# Designing a minibinder against a bacterial DUF1642 protein

The target was a bacterial protein containing DUF1642, a domain of unknown function. The sequence used may cover only one domain of the protein.

Target sequence: MNKQELIEKIKANGEWFETNRYVKITKAVELISQLDEPQKVKVPAFVAPFIEKLKITNRRYGVELEKAYNNEEDEELVIWLWFNENVLTLFRALEKGYEVEEEPKWKIINDQKYCLTSIEAGYGNSLHWAFDSTKKKPILFDNEETALYTAYITGGTVEKV

Starting design, a 71-residue minibinder: SSEELRRRAAEFLEELIEKGLMPAFAAQELLKVLARSEELFQEFKRRVEEGGRTAEEVARIYIKIMRKARQ

Structure prediction before any mutation:
Amino acid sequence: MNKQELIEKIKANGEWFETNRYVKITKAVELISQLDEPQKVKVPAFVAPFIEKLKITNRRYGVELEKAYNNEEDEELVIWLWFNENVLTLFRALEKGYEVEEEPKWKIINDQKYCLTSIEAGYGNSLHWAFDSTKKKPILFDNEETALYTAYITGGTVEKV
Amino acid sequence: SSEELRRRAAEFLEELIEKGLMPAFAAQELLKVLARSEELFQEFKRRVEEGGRTAEEVARIYIKIMRKARQ
């Protein structure tokens, strides 16, 4: 909910008492808690080291960008900087600060919504696995292809966390 | 000549910039490399003409050319 939507909802929940209009404190707190706050720019994890390097270059950003495009070993950074929108994001991050985007994680669930919690090798090259609804932590995959393959083997399905 | 090669390479790179396929900073760095080697210029041009339809495809061709230039 944005600021304008909040204002409209507070007005809609207002009540009259004598000559004044009031809103219940509990209702106001509930509505305010739904307010979307301005957020720092989010960047991929591999961009963060480059931003930190830029902070210490004493504003020689052009030199560092030239170095980045010449560092073909860092394919991910070159490809990311290839798009002007991402370069704009980079400078917004320098001005307003940034947060690192959480990398997606995947888990595997069965038809009962139980999470895959273990995979172990057994005798004779057999595999054993368990799905569990209890407080055990699910296995989290940081690669979707690996998760899909494991789901195929265990008879589960992949769910993005 | 070296100046003629630079001019032809710059003209090709300017086309890519205008099409939104390449950032100007990358074109400036690539020009330094292509101006020194007709072979690399022709290889870059060929790869772009054969498979450089998107900005990411051009970026990957750029990376290949820059790696080859370092060898």

The site was a largely helical stretch of the target from Gly62 to Phe83. It offered aromatic side chains (Tyr69, Trp82, Phe83), aliphatic ones (Leu65, Val78, Ile79, Leu81) and polar or acidic ones (Glu66, Asn70, Glu72, Glu75). The binder faced it with its second and fourth helices and the loop preceding the second.

All structures and binding changes described here came from computational prediction, and none was measured. Each trial was built on, and compared with, the best design so far.

## The loop and the flanking helices

Trial 1 made the substitution P23A, which was predicted to be strongly deleterious. In the binder's loop, Pro23 had rested against the target's Tyr69 and Trp82. With alanine, the complex could not be modelled with confidence. Proline both stiffens a backbone and stacks well on aromatic rings, and either property may have mattered.

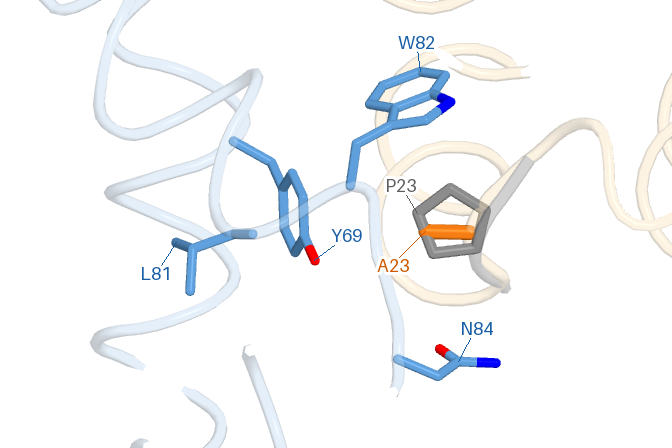
P23A laid onto the earlier pose near Tyr69, Leu81 and Trp82, with the old side chain gray, the new one orange and target residues blue. Each close-up shows one of several predicted models, with close polar atoms joined by dashes; a bond that most other predictions lack is treated as absent in the text.

In trial 2, R60L on helix 4 brought a predicted loss. The binder's Arg60 had formed a salt bridge with the target's Glu75 and leaned on its Ile79. Leucine could not pair with the acid and only grazed Ile79, suggesting that it gave up charge and reach for little hydrophobic contact.

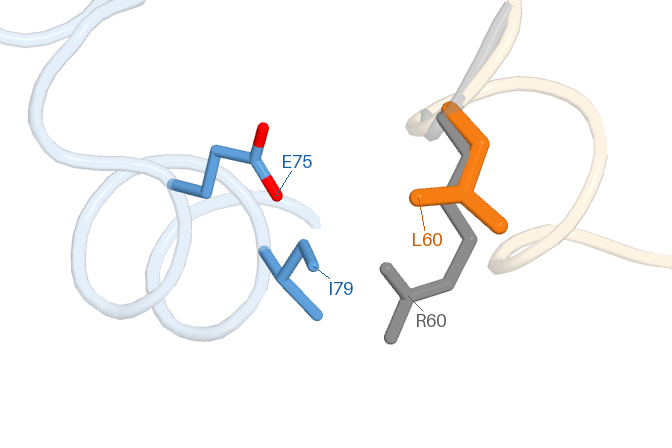
R60L beside the target's Glu75 and Ile79.

Trial 3, F25M on helix 2, was predicted to improve binding. The binder's Phe25 had touched the target's Tyr69. Methionine kept that contact and also reached Leu65, although the binder's Val58 drew away from the target's Trp82. A flexible hydrophobic chain probably followed this surface better than a rigid ring. The variant became the best design so far.

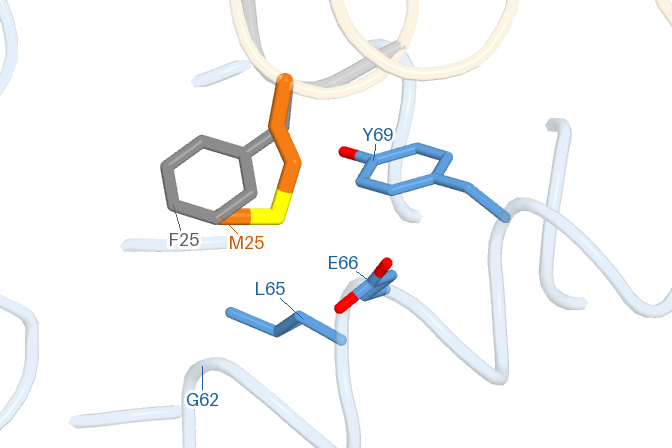
F25M near the target's Leu65, Glu66 and Tyr69, with the old binder laid onto the new pose.

## The polar edge

Trial 4 combined E29Q, R67K and R70K, and the set was predicted to be beneficial. On helix 2, the binder's Glu29 had sat close to the like charge of the target's Glu66. Glutamine removed that charge while still touching Glu66 and hydrogen bonding to the target's Asn70.

On helix 4, the binder's Lys67 and Lys70 preserved the arginines' salt bridges to the target's Glu75 and Glu72, respectively. Position 67 lost its hydrogen bond to the backbone of Glu72, and position 70 kept its bond to the backbone of Asn70 but lost the one to the side chain. Relief of charge repulsion was a plausible cause of the gain, but no substitution was tested alone. All three were carried forward.

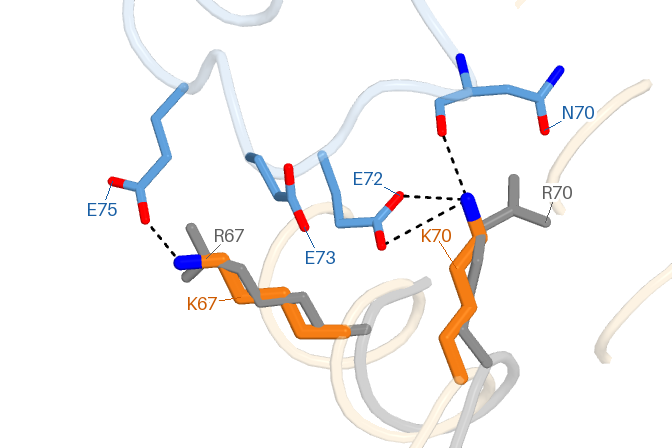
R67K and R70K near the target's Asn70, Glu72 and Glu75.

## Helix 4 and its neighbors

Y62N, in trial 5, was predicted to be harmful. The binder's Tyr62 had lain against the target's Val78 and Trp82 while hydrogen bonding to the backbone of Tyr69. Asparagine retained only the Trp82 contact, and the binder's Lys67 no longer nestled against the target's Glu75. Though polar, asparagine was apparently too short to replace either the ring or its hydroxyl.

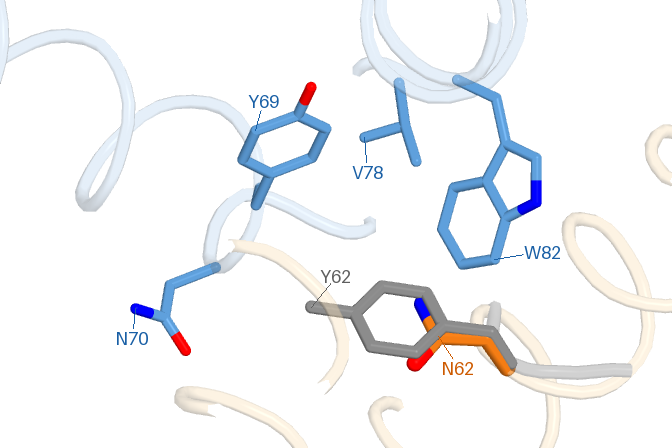
Y62N among the target's Tyr69, Val78 and Trp82.

Trial 6 introduced A59L, with a large predicted loss. The binder's Ala59 had sat against the target's Trp82, and leucine touched Ile79 as well. The binder's Val58 regained Trp82, but its Ala55, Arg60 and Ile63 lost contact with the target's Phe83, Ile79 and Val78, respectively. The extra bulk seemed to wedge helix 4 out of position.

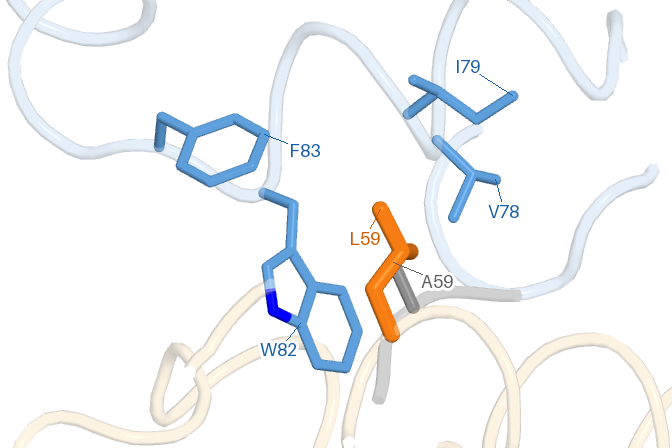
A59L facing the target's Val78, Ile79, Trp82 and Phe83.

Together, A24P, T54E and M66K were predicted to be neutral in trial 7. Binder positions 24 and 54 had no lasting contact with the target before or after. The binder's Met66 had rested on the target's Asn70 and Glu72, and lysine stayed against Glu72 while hydrogen bonding to Asn70. Elsewhere, the binder's Glu56 met the target's Ile79, while its Lys67 lost close packing with Glu75. These changes may have offset one another, and none was kept.

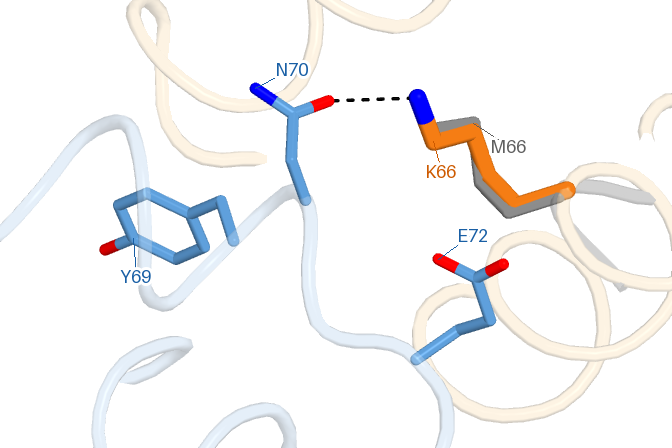
M66K near the target's Tyr69, Asn70 and Glu72.

With A59T, trial 8 ranked lower. Where the binder's alanine had touched only the target's Trp82, threonine added Val78, Ile79 and a hydrogen bond to Trp82. As with leucine, however, the binder's Arg60 came off Ile79. Both results pointed to a tight space in which new contacts did not pay for extra volume, with the larger side chain costing more.

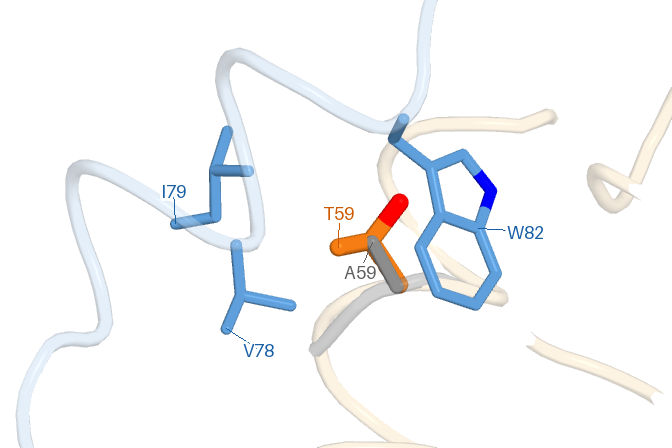
A59T facing the target's Val78, Ile79 and Trp82.

Trial 9, I63A, was predicted to impair binding. The binder's Ile63 had spanned the target's Glu75, Val78 and Ile79, but alanine reached only Glu75. The binder's Ala59 picked up Ile79, Arg60 replaced Lys67 as the partner of Glu75, and Met66 left the target's Glu72. The shortened side chain probably left the hydrophobic patch poorly covered.

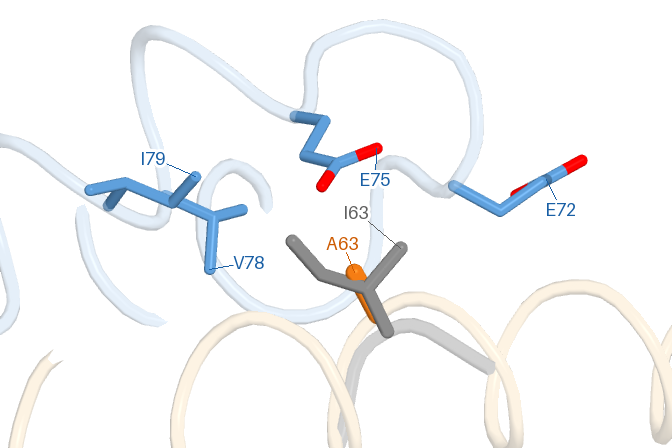
I63A near the target's Glu75, Val78 and Ile79.

In trial 10, A55Q on helix 4 was predicted to be harmless but offered no gain, so it was not adopted. Like the binder's Ala55, glutamine made a backbone hydrogen bond with the target's Trp82 and touched Phe83. A bond through the backbone needs no particular side chain, which may explain the tolerance.

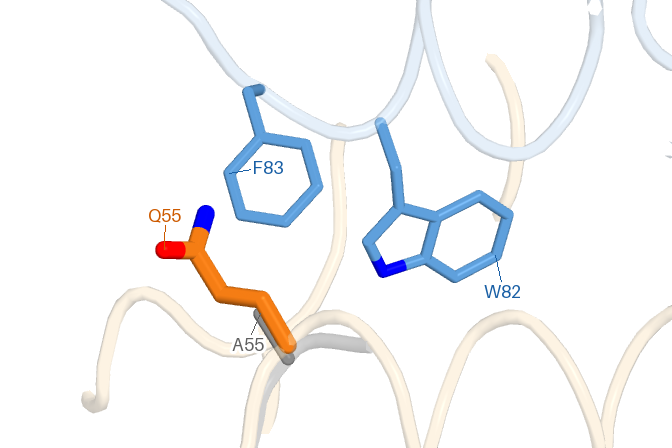
A55Q beside the target's Trp82 and Phe83.

## Helix 2 and the loop

Q29Y was predicted to be deleterious in trial 11. The binder's Gln29 had touched the target's Glu66 and Asn70 and hydrogen bonded to the latter. Tyrosine kept only Glu66, and a new contact between the binder's Glu56 and the target's Ile79 did not compensate. The bulky ring presumably could not place a polar group where Asn70 could use it.

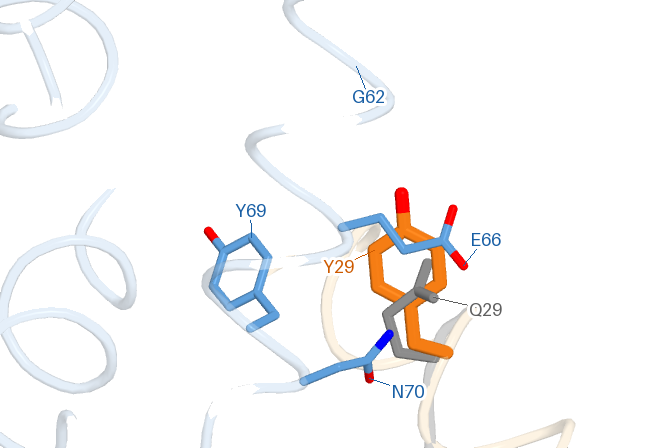
Q29Y near the target's Glu66, Tyr69 and Asn70, with the old binder laid onto the new pose.

Trial 12 joined M22L, P23A and R60P, and ranked far lower. The binder's Met22 had touched the target's Trp82, Pro23 both Tyr69 and Trp82, and Arg60 Ile79. The variant yielded no reliable binding arrangement. P23A alone had done the same in the starting design and may have sufficed here. A proline within helix 4 could also have disturbed the fold, while the effect of M22L remained unknown.

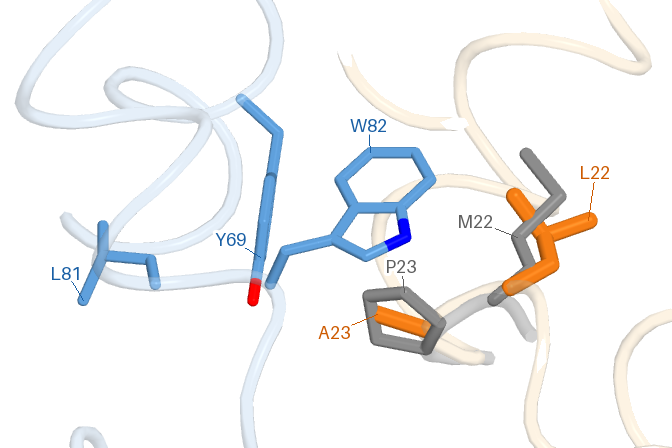
P23A and M22L laid onto the earlier pose near the target's Tyr69, Leu81 and Trp82.

## Along helix 4

Trial 13, E57S, was predicted to be neutral. Neither glutamate nor serine at this binder position engaged the target consistently. The neighboring Val58 regained contact with the target's Trp82 to no evident benefit, and Glu57 stayed.

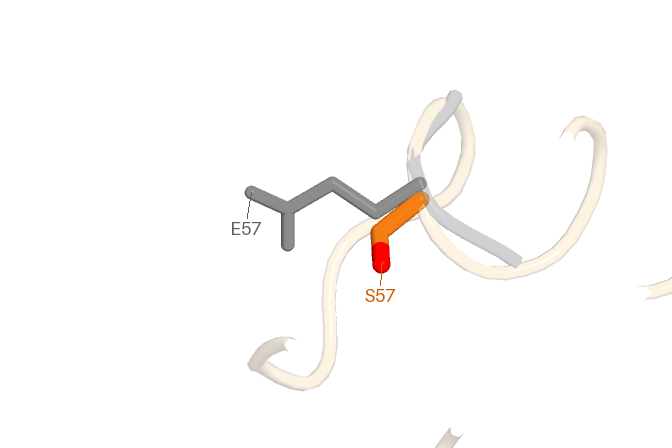
E57S, with no target residue close enough to be drawn.

M66R, in trial 14, gave neither a predicted gain nor a loss. Arginine kept the contacts of the binder's Met66 with the target's Asn70 and Glu72, adding a salt bridge to Glu72 and hydrogen bonds to the backbone and side chain of Asn70. The binder's Glu56 also met the target's Ile79. The contacts did not explain the lack of gain, although exposed polar groups must compete with water. Methionine was retained.

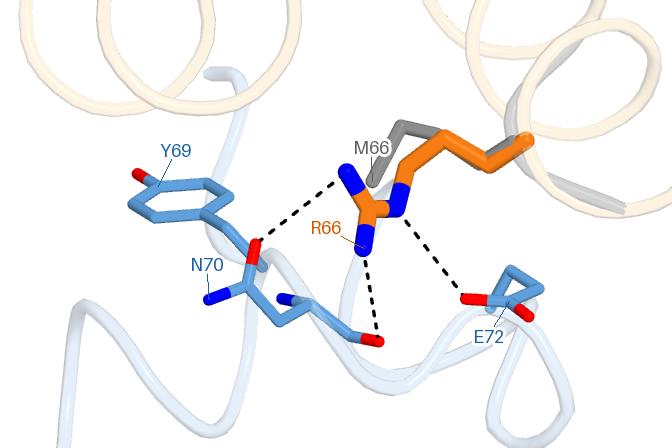
M66R near the target's Tyr69, Asn70 and Glu72.

In trial 15, E56Y ranked about level with the best design so far. The binder's Glu56 had only brushed the target's Ile79 and Phe83. Tyrosine settled on Ile79, but the binder's Arg60 left it, in what looked like an even exchange. The substitution was dropped.

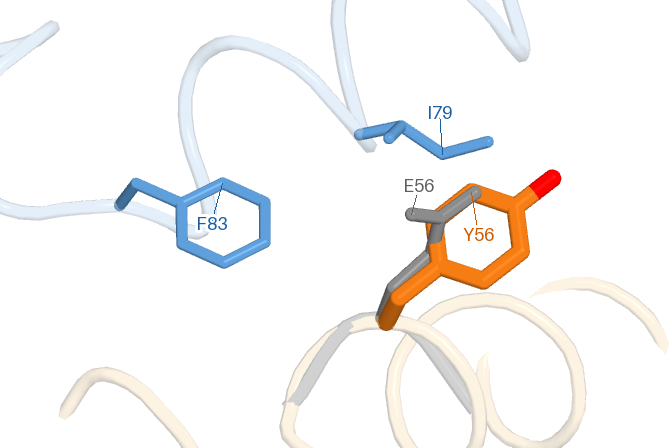
E56Y beside the target's Ile79 and Phe83.

Trial 16 tested A55W, which was predicted to be very harmful. Tryptophan kept the alanine's backbone hydrogen bond to the target's Trp82 and its contact with Phe83. It also pressed on Ile79 and Trp82, and the binder's Val58 reached Trp82 too. These contacts did not account for the loss. Since flexible glutamine had been tolerated, the large rigid ring may have strained the fit.

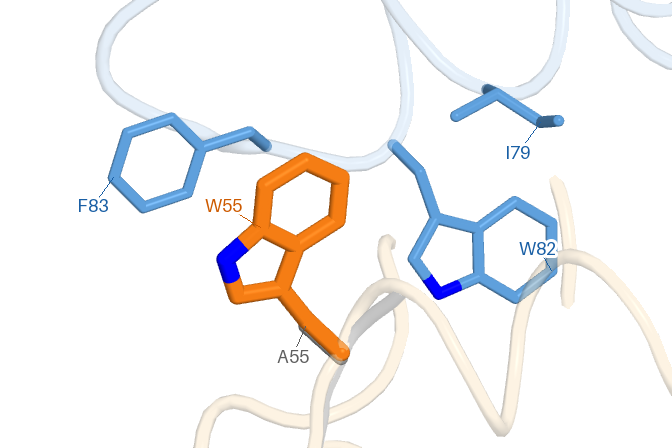
A55W near the target's Ile79, Trp82 and Phe83, with the old binder laid onto the new pose.

I63V was predicted to be neutral in trial 17 and was not kept. Valine held the isoleucine's contacts with the target's Glu75 and Val78, and traded Ile79 for Glu72. The binder's Arg60 again took over the Glu75 salt bridge from Lys67. Because alanine had also lost Ile79 and caused that swap, continued cover of Val78 was a likely reason valine fared better.

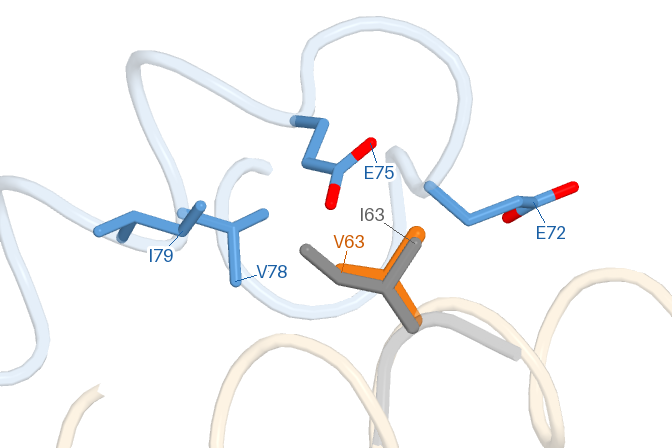
I63V among the target's Glu72, Glu75, Val78 and Ile79.

## What this target wants

The best design overall came from trial 4 and carried F25M, E29Q, R67K and R70K. It ranked far higher than the starting design, and its interface was predicted with confidence.

Final sequence: SSEELRRRAAEFLEELIEKGLMPAMAAQQLLKVLARSEELFQEFKRRVEEGGRTAEEVARIYIKIMKKAKQ

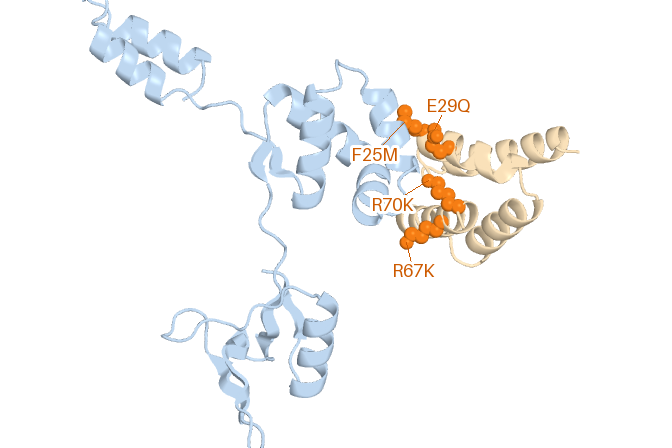
The whole final complex, with the target pale blue, the binder pale orange and the side chains that differ from the start as orange spheres.

The predictions favored a close fit around the target's Tyr69 and Trp82. On the binder, this meant proline at 23, flexible methionine at 25, alanine at 59 and tyrosine at 62, with a branched hydrophobic residue at 63 covering the target's Val78. The binder's Met22 and Ala26, and backbone hydrogen bonds from Leu21 and Ala55, completed the modelled contacts with Trp82.

At the polar edge, the favored design placed uncharged Gln29 against the target's Glu66 and Asn70, and Lys67 and Lys70 against its Glu75 and Glu72. Arginine was preferred to leucine at binder position 60, while 56, 57 and 66 tolerated the changes tried.

The predictions argued against replacing the binder's Pro23, shortening Tyr62, cutting Ile63 to alanine, enlarging Ala59, or placing a bulky aromatic ring at 29 or 55. Added contacts did not reliably raise predicted binding, and on helix 4, fitting the available space appeared to matter more.